# An antibody Fv against a rhodanese-like protein

The surface covered by this antibody combines a hydrophobic helix face, neighboring loops and a stretch near the target's C terminus. The target is a rhodanese-like domain-containing protein from Roseobacteraceae. All structures and binding effects described here are computed, and none has been tested by experiment.

Target sequence: MPAKMHRRAFLVGGQTAFFAVLAAPLSAQRGQVLSPSEAFDALLADTMRIIDVRSREEWQETGVGSGVWPISMHESRFAERLFASKSLSGDRQIGLICATGGRSASLLGALIRAGNSSGYADISEGMLGSGSGPGWIASGLPTVPLDVALQNMPAELA

Starting Fv: VH: QVQLVESGGGSVQPGRSLRLSCEASGFTFSSYRMHWVRQPPGKGLEWVSSIKNDGSSTAYADSVKGRFTISRDNARNSLYLQMNSLRLEDTAFYYCAKGSDSNSPFFYYLDYWGQGTLVTVSS VL: QSVLTQPPSASGTPGQRVTISCSGSSSFIRYSGLYWYQQLPGTAPKLLIYRSTKRASGVPDRFSGSRSGTSASLAISGLRSEDEADYYCAANSLTAVGQIVFGTGTKVTVL

The two are predicted to dock like this:
Amino acid sequence: MPAKMHRRAFLVGGQTAFFAVLAAPLSAQRGQVLSPSEAFDALLADTMRIIDVRSREEWQETGVGSGVWPISMHESRFAERLFASKSLSGDRQIGLICATGGRSASLLGALIRAGNSSGYADISEGMLGSGSGPGWIASGLPTVPLDVALQNMPAELA
Amino acid sequence: QVQLVESGGGSVQPGRSLRLSCEASGFTFSSYRMHWVRQPPGKGLEWVSSIKNDGSSTAYADSVKGRFTISRDNARNSLYLQMNSLRLEDTAFYYCAKGSDSNSPFFYYLDYWGQGTLVTVSS
Amino acid sequence: QSVLTQPPSASGTPGQRVTISCSGSSSFIRYSGLYWYQQLPGTAPKLLIYRSTKRASGVPDRFSGSRSGTSASLAISGLRSEDEADYYCAANSLTAVGQIVFGTGTKVTVL
């Protein structure tokens, strides 16, 4: 049995900017959207794990972000593998990334509707960029070939 | 407390073989990547090999590829290094070192080290 | 590829600050996360700094790590005689699974 996911509310801490609270149109809390650079910094700080939910063909075409777990939402057992990923991650958040942000936003929406608003974040620019920004690759963040990413995955997620 | 105890070092002639062992305690051995690091007397550290927590992936320094084999037995909390075709330049202290847990995607820092075992290759 | 270069030696008197550099390619230094090890005479290495700036458990706050562009640094403030040791930086490959590169090492002498 995988461990149960933590349901902690994400603490929005440290900011004294009540102007930001008044100005922000929120469909999700602030900690649920990150840029690729912010997400990679969190990965390096050991406060996040990142899942690339794209298809295998997309991973083969571009590579996968360095340190990122390739777990496709287009393959069977996705929900089981996502849950196992959160269980292995402990109190760390899971950052979700796709190509241009559409799939990862839909997935986060489904997770929120299922009552899990605090364990996941959307890397909304995606690998390839969107209207929100340049994306992982154009931001100059490191990538690896798919076979290297798969070798680096925890055995429990294979 | 974490302990790593190496054994199996000794003096051998070039071309011979040795097998090093490392007995681990004080942590969940099967959760961590394990490493061998060597240090010739009076010289710097050289990474030799690593093995993933489940044994499914191994890596070797170019200087030892094809001659050395890393393995682990998770039921016995043991790490091994089979060293074949030994050369003079393999003379070193060999350290067993505990890596990061398998869920750390690329942070292979070595937070605990054994005392080392000396391998001397000489005629 | 993958030589991390350190000065062979550094020295200071008790109470001084000593800084040790570690150089490699700028993208490797920026993204790999740097580690620092202390090796006291006749002993196994000990982890001092991980992820470039974080002190390992039990390491005094007079040891600090930093990085900038093409290099990383270890600083020892308030140098003490027990700090006389060899110091190694290290990095892991972002592309070759499970490999570690050690720096060339720096002997710190307390005068």

Numbering runs sequentially along each chain. Antibody residues are marked heavy or light, and unmarked residues belong to the target. Each candidate is compared with its parent, the best design up to that point.

At the outset, heavy Phe106 and Phe107 lie against Leu43 and Leu44, while light Tyr31 covers Phe40, Leu141 and Pro142. Light Arg51 forms a salt bridge with Asp46, and heavy Lys52 hydrogen-bonds to the backbone of Gln151 and Met153.

## The CDR-H3 tip and the light-chain loops

Heavy S104Y is predicted to impair binding. The serine in CDR-H3 only grazes Arg49, and with tyrosine the complex cannot be modeled reliably. The site may lack room for an aromatic ring, and the serine stays.

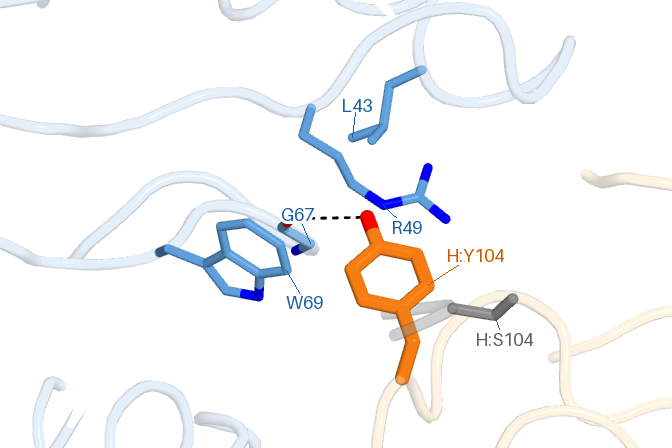
Heavy S104Y near Leu43, Arg49, Gly67 and Trp69, with the old side chain gray, the new one orange and target residues blue. Only one of the repeated predictions is pictured each time, with dashes for its possible hydrogen bonds; the text goes by what most predictions agree on, which may be fewer bonds.

Light G33P + V97P is predicted to improve binding and becomes the parent. In CDR-L1, light Gly33 has no consistent contact, whereas proline rests on Leu44. In CDR-L3, light Val97 skims Val148, Gln151 and Asn152, and proline settles against Val148 and Asn152. Both rings add nonpolar contact and may stiffen their loops, though their contributions cannot be separated.

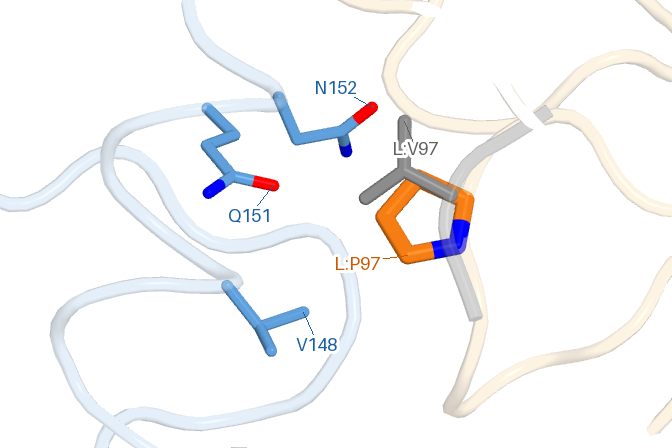
Light V97P beside Val148, Gln151 and Asn152.

With light R51E, predicted binding is weaker. This CDR-L2 arginine lies against Asp46, so glutamate brings two negative charges together. Repulsion probably outweighs a new hydrogen bond from light Lys54 to the Ala45 backbone, and arginine is retained.

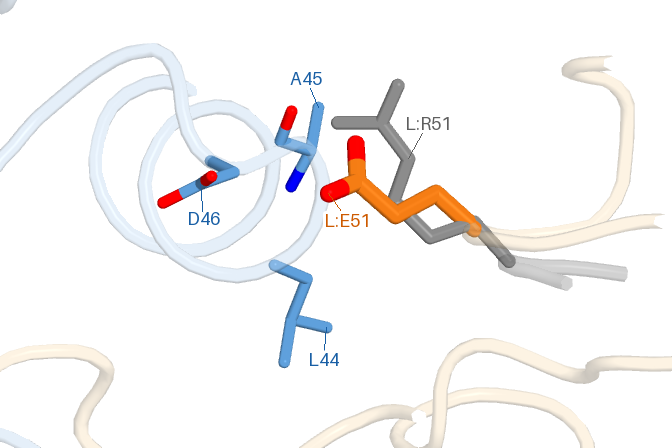
Light R51E beside Leu44, Ala45 and Asp46.

Heavy D54G + S104K + F106H is expected to be a much weaker binder and is discarded. In the parent, heavy Asp54 and Ser104 are marginal contacts, but heavy Phe106 spans Phe40, Leu43, Leu44, Ser66 and Gly67. The candidate has no dependable modeled arrangement. Polar histidine may suit that hydrophobic patch poorly, and lysine would put a long, positive side chain near Arg49, but neither can be singled out.

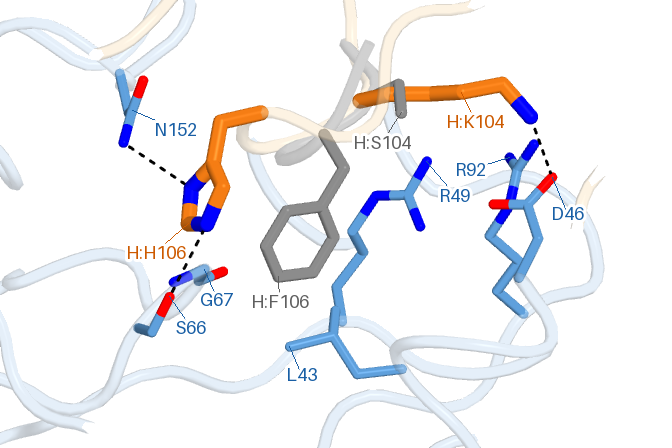
Heavy F106H + S104K with target residues including Leu43, Arg49, Ser66 and Gly67.

Heavy D54N + light Y31T + light P33R underperforms badly in silico and is dropped. Heavy residue 54 still just reaches Ala155. Light Thr31 keeps Phe40 and Pro142 but loses the tyrosine's contact with Leu141 and its hydrogen bond to the Gly140 backbone. Light Arg33 keeps the Leu44 contact and adds backbone hydrogen bonds to Leu43 and Leu44 and a salt bridge to Asp46, yet approaches the positive Arg49. Lost aromatic packing and charge repulsion could both outweigh the new bonds.

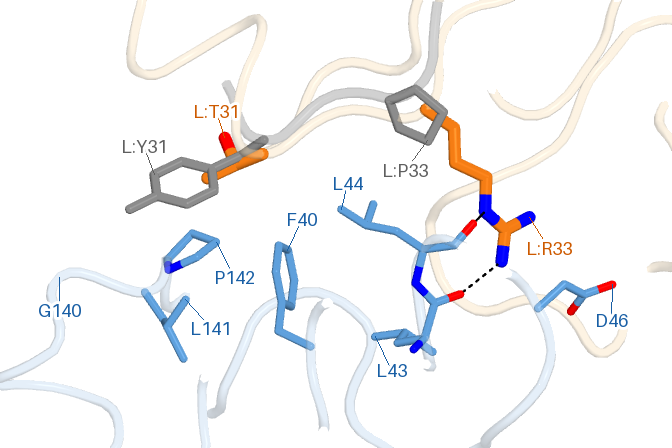
Light Y31T + P33R around Phe40, Leu44, Asp46 and Gly140 to Pro142.

## Along the C-terminal stretch

Heavy D54E leaves predicted binding essentially unchanged, so the parent stands. Either acid merely brushes Ala155, suggesting that this CDR-H2 position is peripheral.

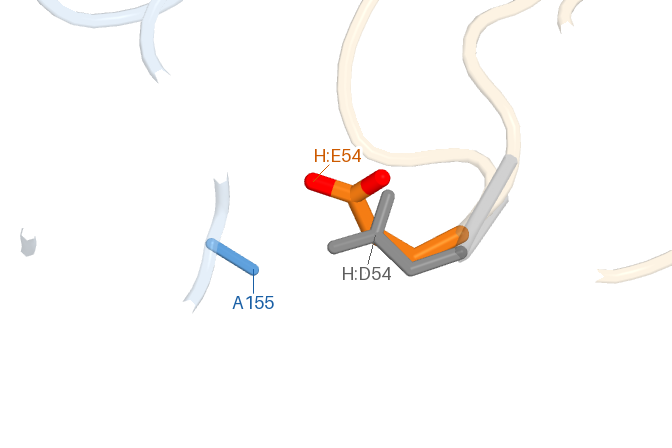
Heavy D54E beside Ala155.

Light T95I also performs about like the parent in silico and is not adopted. The CDR-L3 threonine sits against Val144, while isoleucine makes only glancing contact with Thr143, Val144 and Val148. Extra hydrophobicity apparently offers little without a close fit.

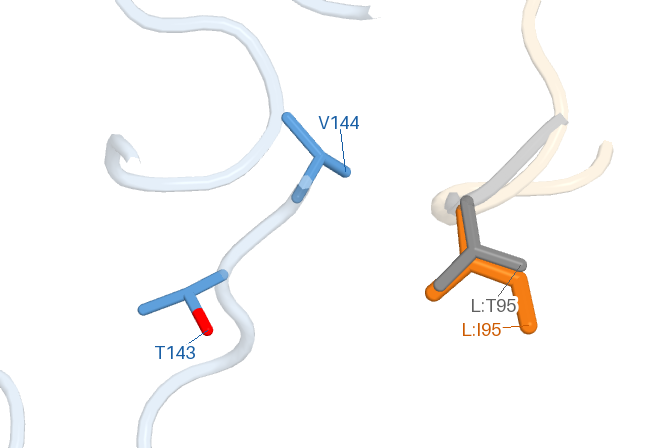
Light T95I beside Thr143 and Val144.

Heavy K52R + light L34F is predicted to destabilize the complex, and neither change is kept. The CDR-H2 lysine bonds to the backbone of both Gln151 and Met153, whereas arginine bonds only to that of Asn152. Its broad guanidinium group may fit these carbonyls less well. Light residue 34 makes no sustained contact in either form, but could act indirectly.

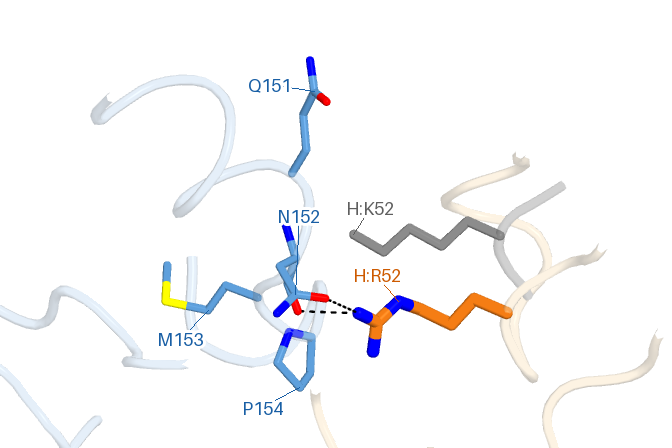
Heavy K52R beside Gln151, Asn152, Met153 and Pro154.

Heavy F107P is predicted to stabilize the complex greatly and gives the new parent. In the preceding parent, this phenylalanine no longer holds a steady target contact, and the proline has none either. Elsewhere, heavy Tyr108 now meets Leu44, light Leu94 meets Phe40, and heavy Lys52 trades its Gln151 backbone bond for one to Asn152. Proline plausibly shapes CDR-H3 so that surrounding residues fit better.

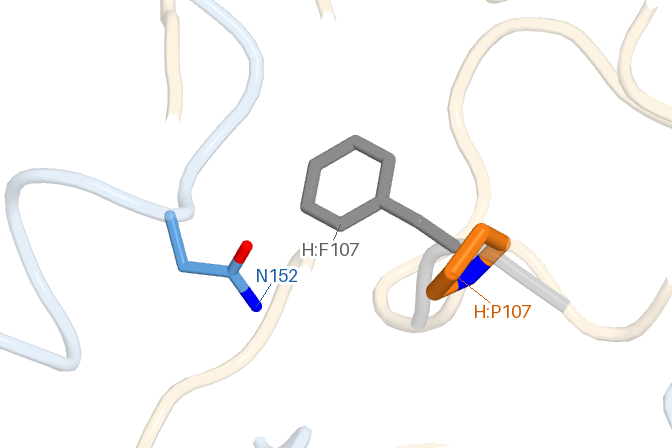
Heavy F107P near Asn152.

## Around Asp46 and Asn152

Light F28N + R51E is expected to be a weaker binder and is set aside. Light residue 28 stays clear of the target before and after. In this parent, light Arg51 hydrogen-bonds to the Ala45 backbone and pairs with Asp46; glutamate replaces both interactions with a clash of like charges. The Fv shifts, losing hydrogen bonds from heavy Lys52 and Pro105 to Asn152 and from heavy Tyr108 to Leu43. The earlier single change makes the charge reversal the likely cause.

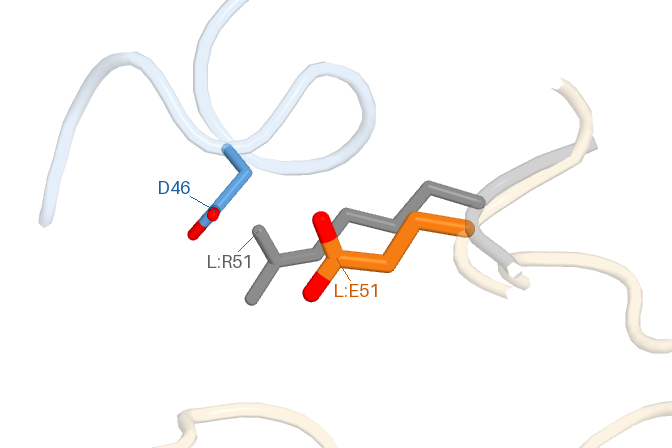
Light R51E beside Asp46, with the old binder laid onto the new pose.

For heavy N53D + heavy L110F + light R51E, predicted binding is far weaker, and the parent is kept. Neither heavy position contacts the target consistently in either form. Glutamate again faces Asp46, and the Fv moves and loses the same hydrogen bonds. Repulsion probably contributes, but the contacts do not explain the larger penalty.

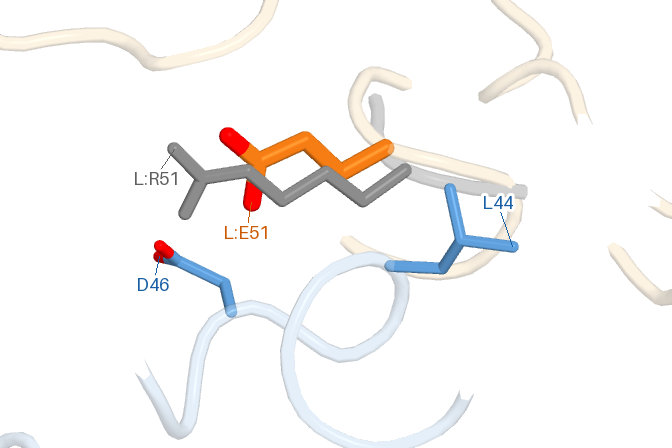
Light R51E near Leu44 and Asp46, with the old binder superposed on the new pose.

Light N92Q underperforms in silico and is not carried forward. Neither amide has a steady target contact, yet the Fv repositions. Heavy Lys52 loses its bond to Asn152, and heavy Tyr108 leaves Leu43 and Leu44 and bonds to Asn152. The longer side chain may disturb the base of CDR-L3.

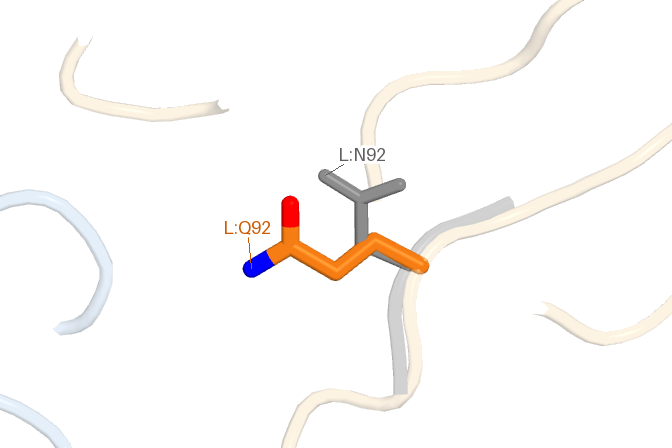
Light N92Q, with the old binder laid onto the new pose and no target residue close enough to draw.

Heavy N103L + light Y35L + light R51M is predicted to impair binding severely and is rejected. Heavy Leu103 adds Leu88 to the asparagine's Pro154 contact, while light Leu35 loses the tyrosine's faint touch on Leu44. Light Met51 lies on Leu44 but gives up the bonds to Ala45 and Asp46, and the Fv shifts. Added nonpolar contact seems a poor exchange for the salt bridge, although any of the changes may contribute.

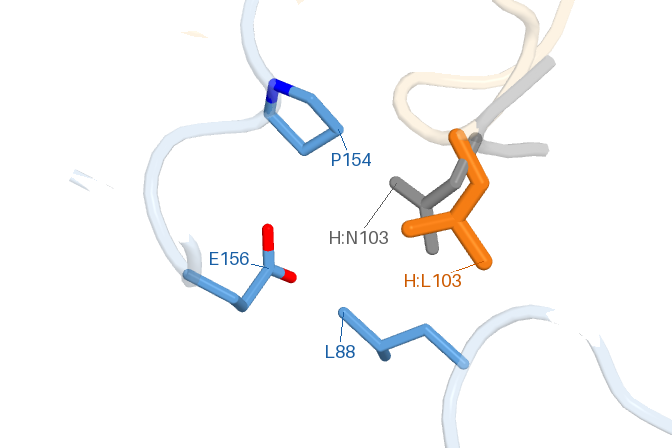
Heavy N103L among Leu88, Pro154 and Glu156.

Heavy N103D + F106M is predicted to destabilize the complex markedly, so the parent remains. The aspartate contacts Leu88 and Pro154 but brings its charge close to Glu156. Methionine reaches Phe40 and Ser66, abandoning the phenylalanine's hold on Leu43, Leu44 and Gly67. Both repulsion and loss of the flat ring are plausible costs.

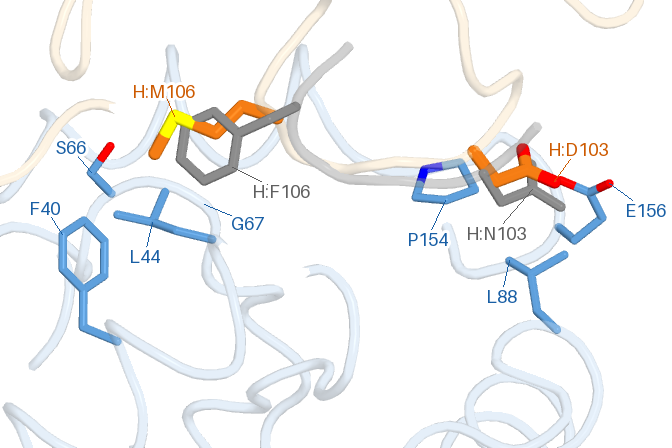
Heavy F106M + N103D with Phe40, Leu44, Ser66, Gly67, Leu88, Pro154 and Glu156.

## Loops facing Val148 to Pro154

Heavy S31D + S102P + L110F outperforms the parent in silico and replaces it. None of the original residues contacts the target steadily, and of the replacements only the proline grazes Pro154. The Fv shifts, and heavy Arg33 gains hydrogen bonds to the backbone of Gln151, Asn152 and Met153. These may compensate for bonds lost by heavy Lys52, Pro105 and Tyr108, the same ones lost in two weaker candidates. The benefit looks indirect and cannot be assigned to one change.

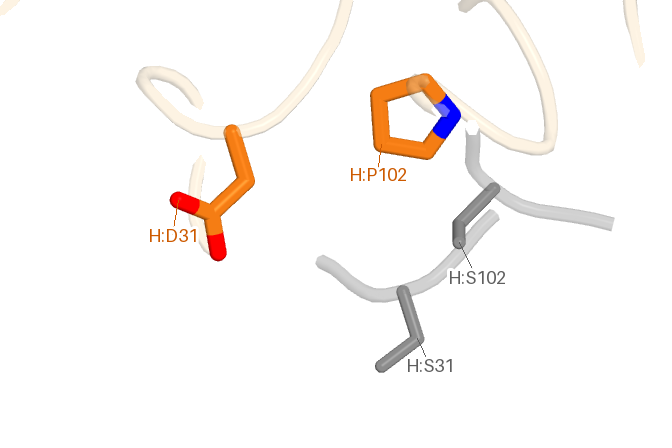
Heavy S102P + S31D, with no target residue near enough to draw.

Light P97N has little effect on predicted binding, and proline stays. The ring lies against Asp147, Val148 and Gln151, while asparagine only skims Val148. That packing appears dispensable in this parent.

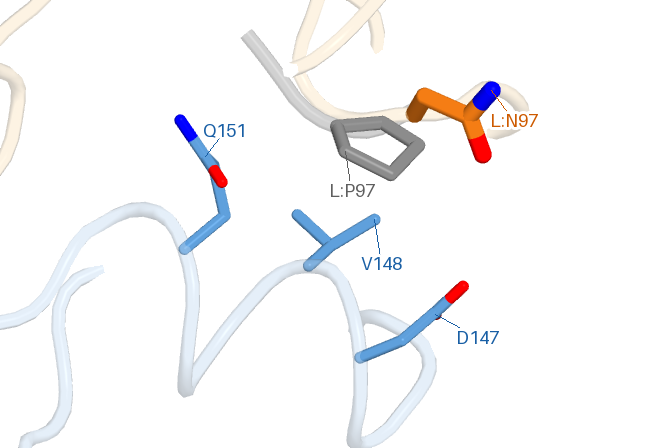
Light P97N beside Asp147, Val148 and Gln151.

## The assembled interface

The best design carries heavy S31D + S102P + F107P + L110F and light G33P + V97P. Its interface is modeled with confidence, and it is expected to be a much stronger binder than the starting Fv.

Final Fv: VH: QVQLVESGGGSVQPGRSLRLSCEASGFTFSDYRMHWVRQPPGKGLEWVSSIKNDGSSTAYADSVKGRFTISRDNARNSLYLQMNSLRLEDTAFYYCAKGSDPNSPFPYYFDYWGQGTLVTVSS VL: QSVLTQPPSASGTPGQRVTISCSGSSSFIRYSPLYWYQQLPGTAPKLLIYRSTKRASGVPDRFSGSRSGTSASLAISGLRSEDEADYYCAANSLTAPGQIVFGTGTKVTVL

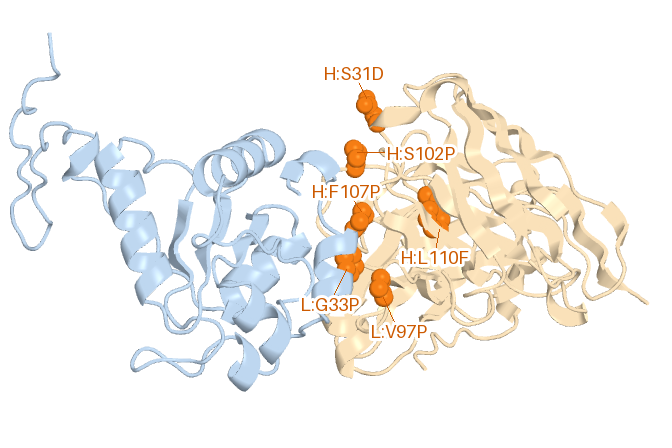
The final complex, with the target pale blue, the binder pale orange and side chains that differ from the start as orange spheres.

The predictions favor nonpolar rings over the hydrophobic helix: heavy Phe106 on Leu43 and Leu44, light Pro33 on Leu44, and light Tyr31 on Phe40 and Pro142. They favor a positive partner for Asp46, supplied by light Arg51, and hydrogen-bond donors for the backbone from Leu150 to Met153, supplied by heavy Arg33 and Lys52. Proline at heavy 107 gives the clearest single gain, probably through loop shape.

Heavy 54 and light 95 and 97 tolerate the single changes tried. The models argue against an acid at light 51, large side chains at heavy 104 and glutamine at light 92. Less directly, they also disfavor replacing heavy Phe106 or light Tyr31, and placing positive charge near Arg49 or negative charge near Glu156.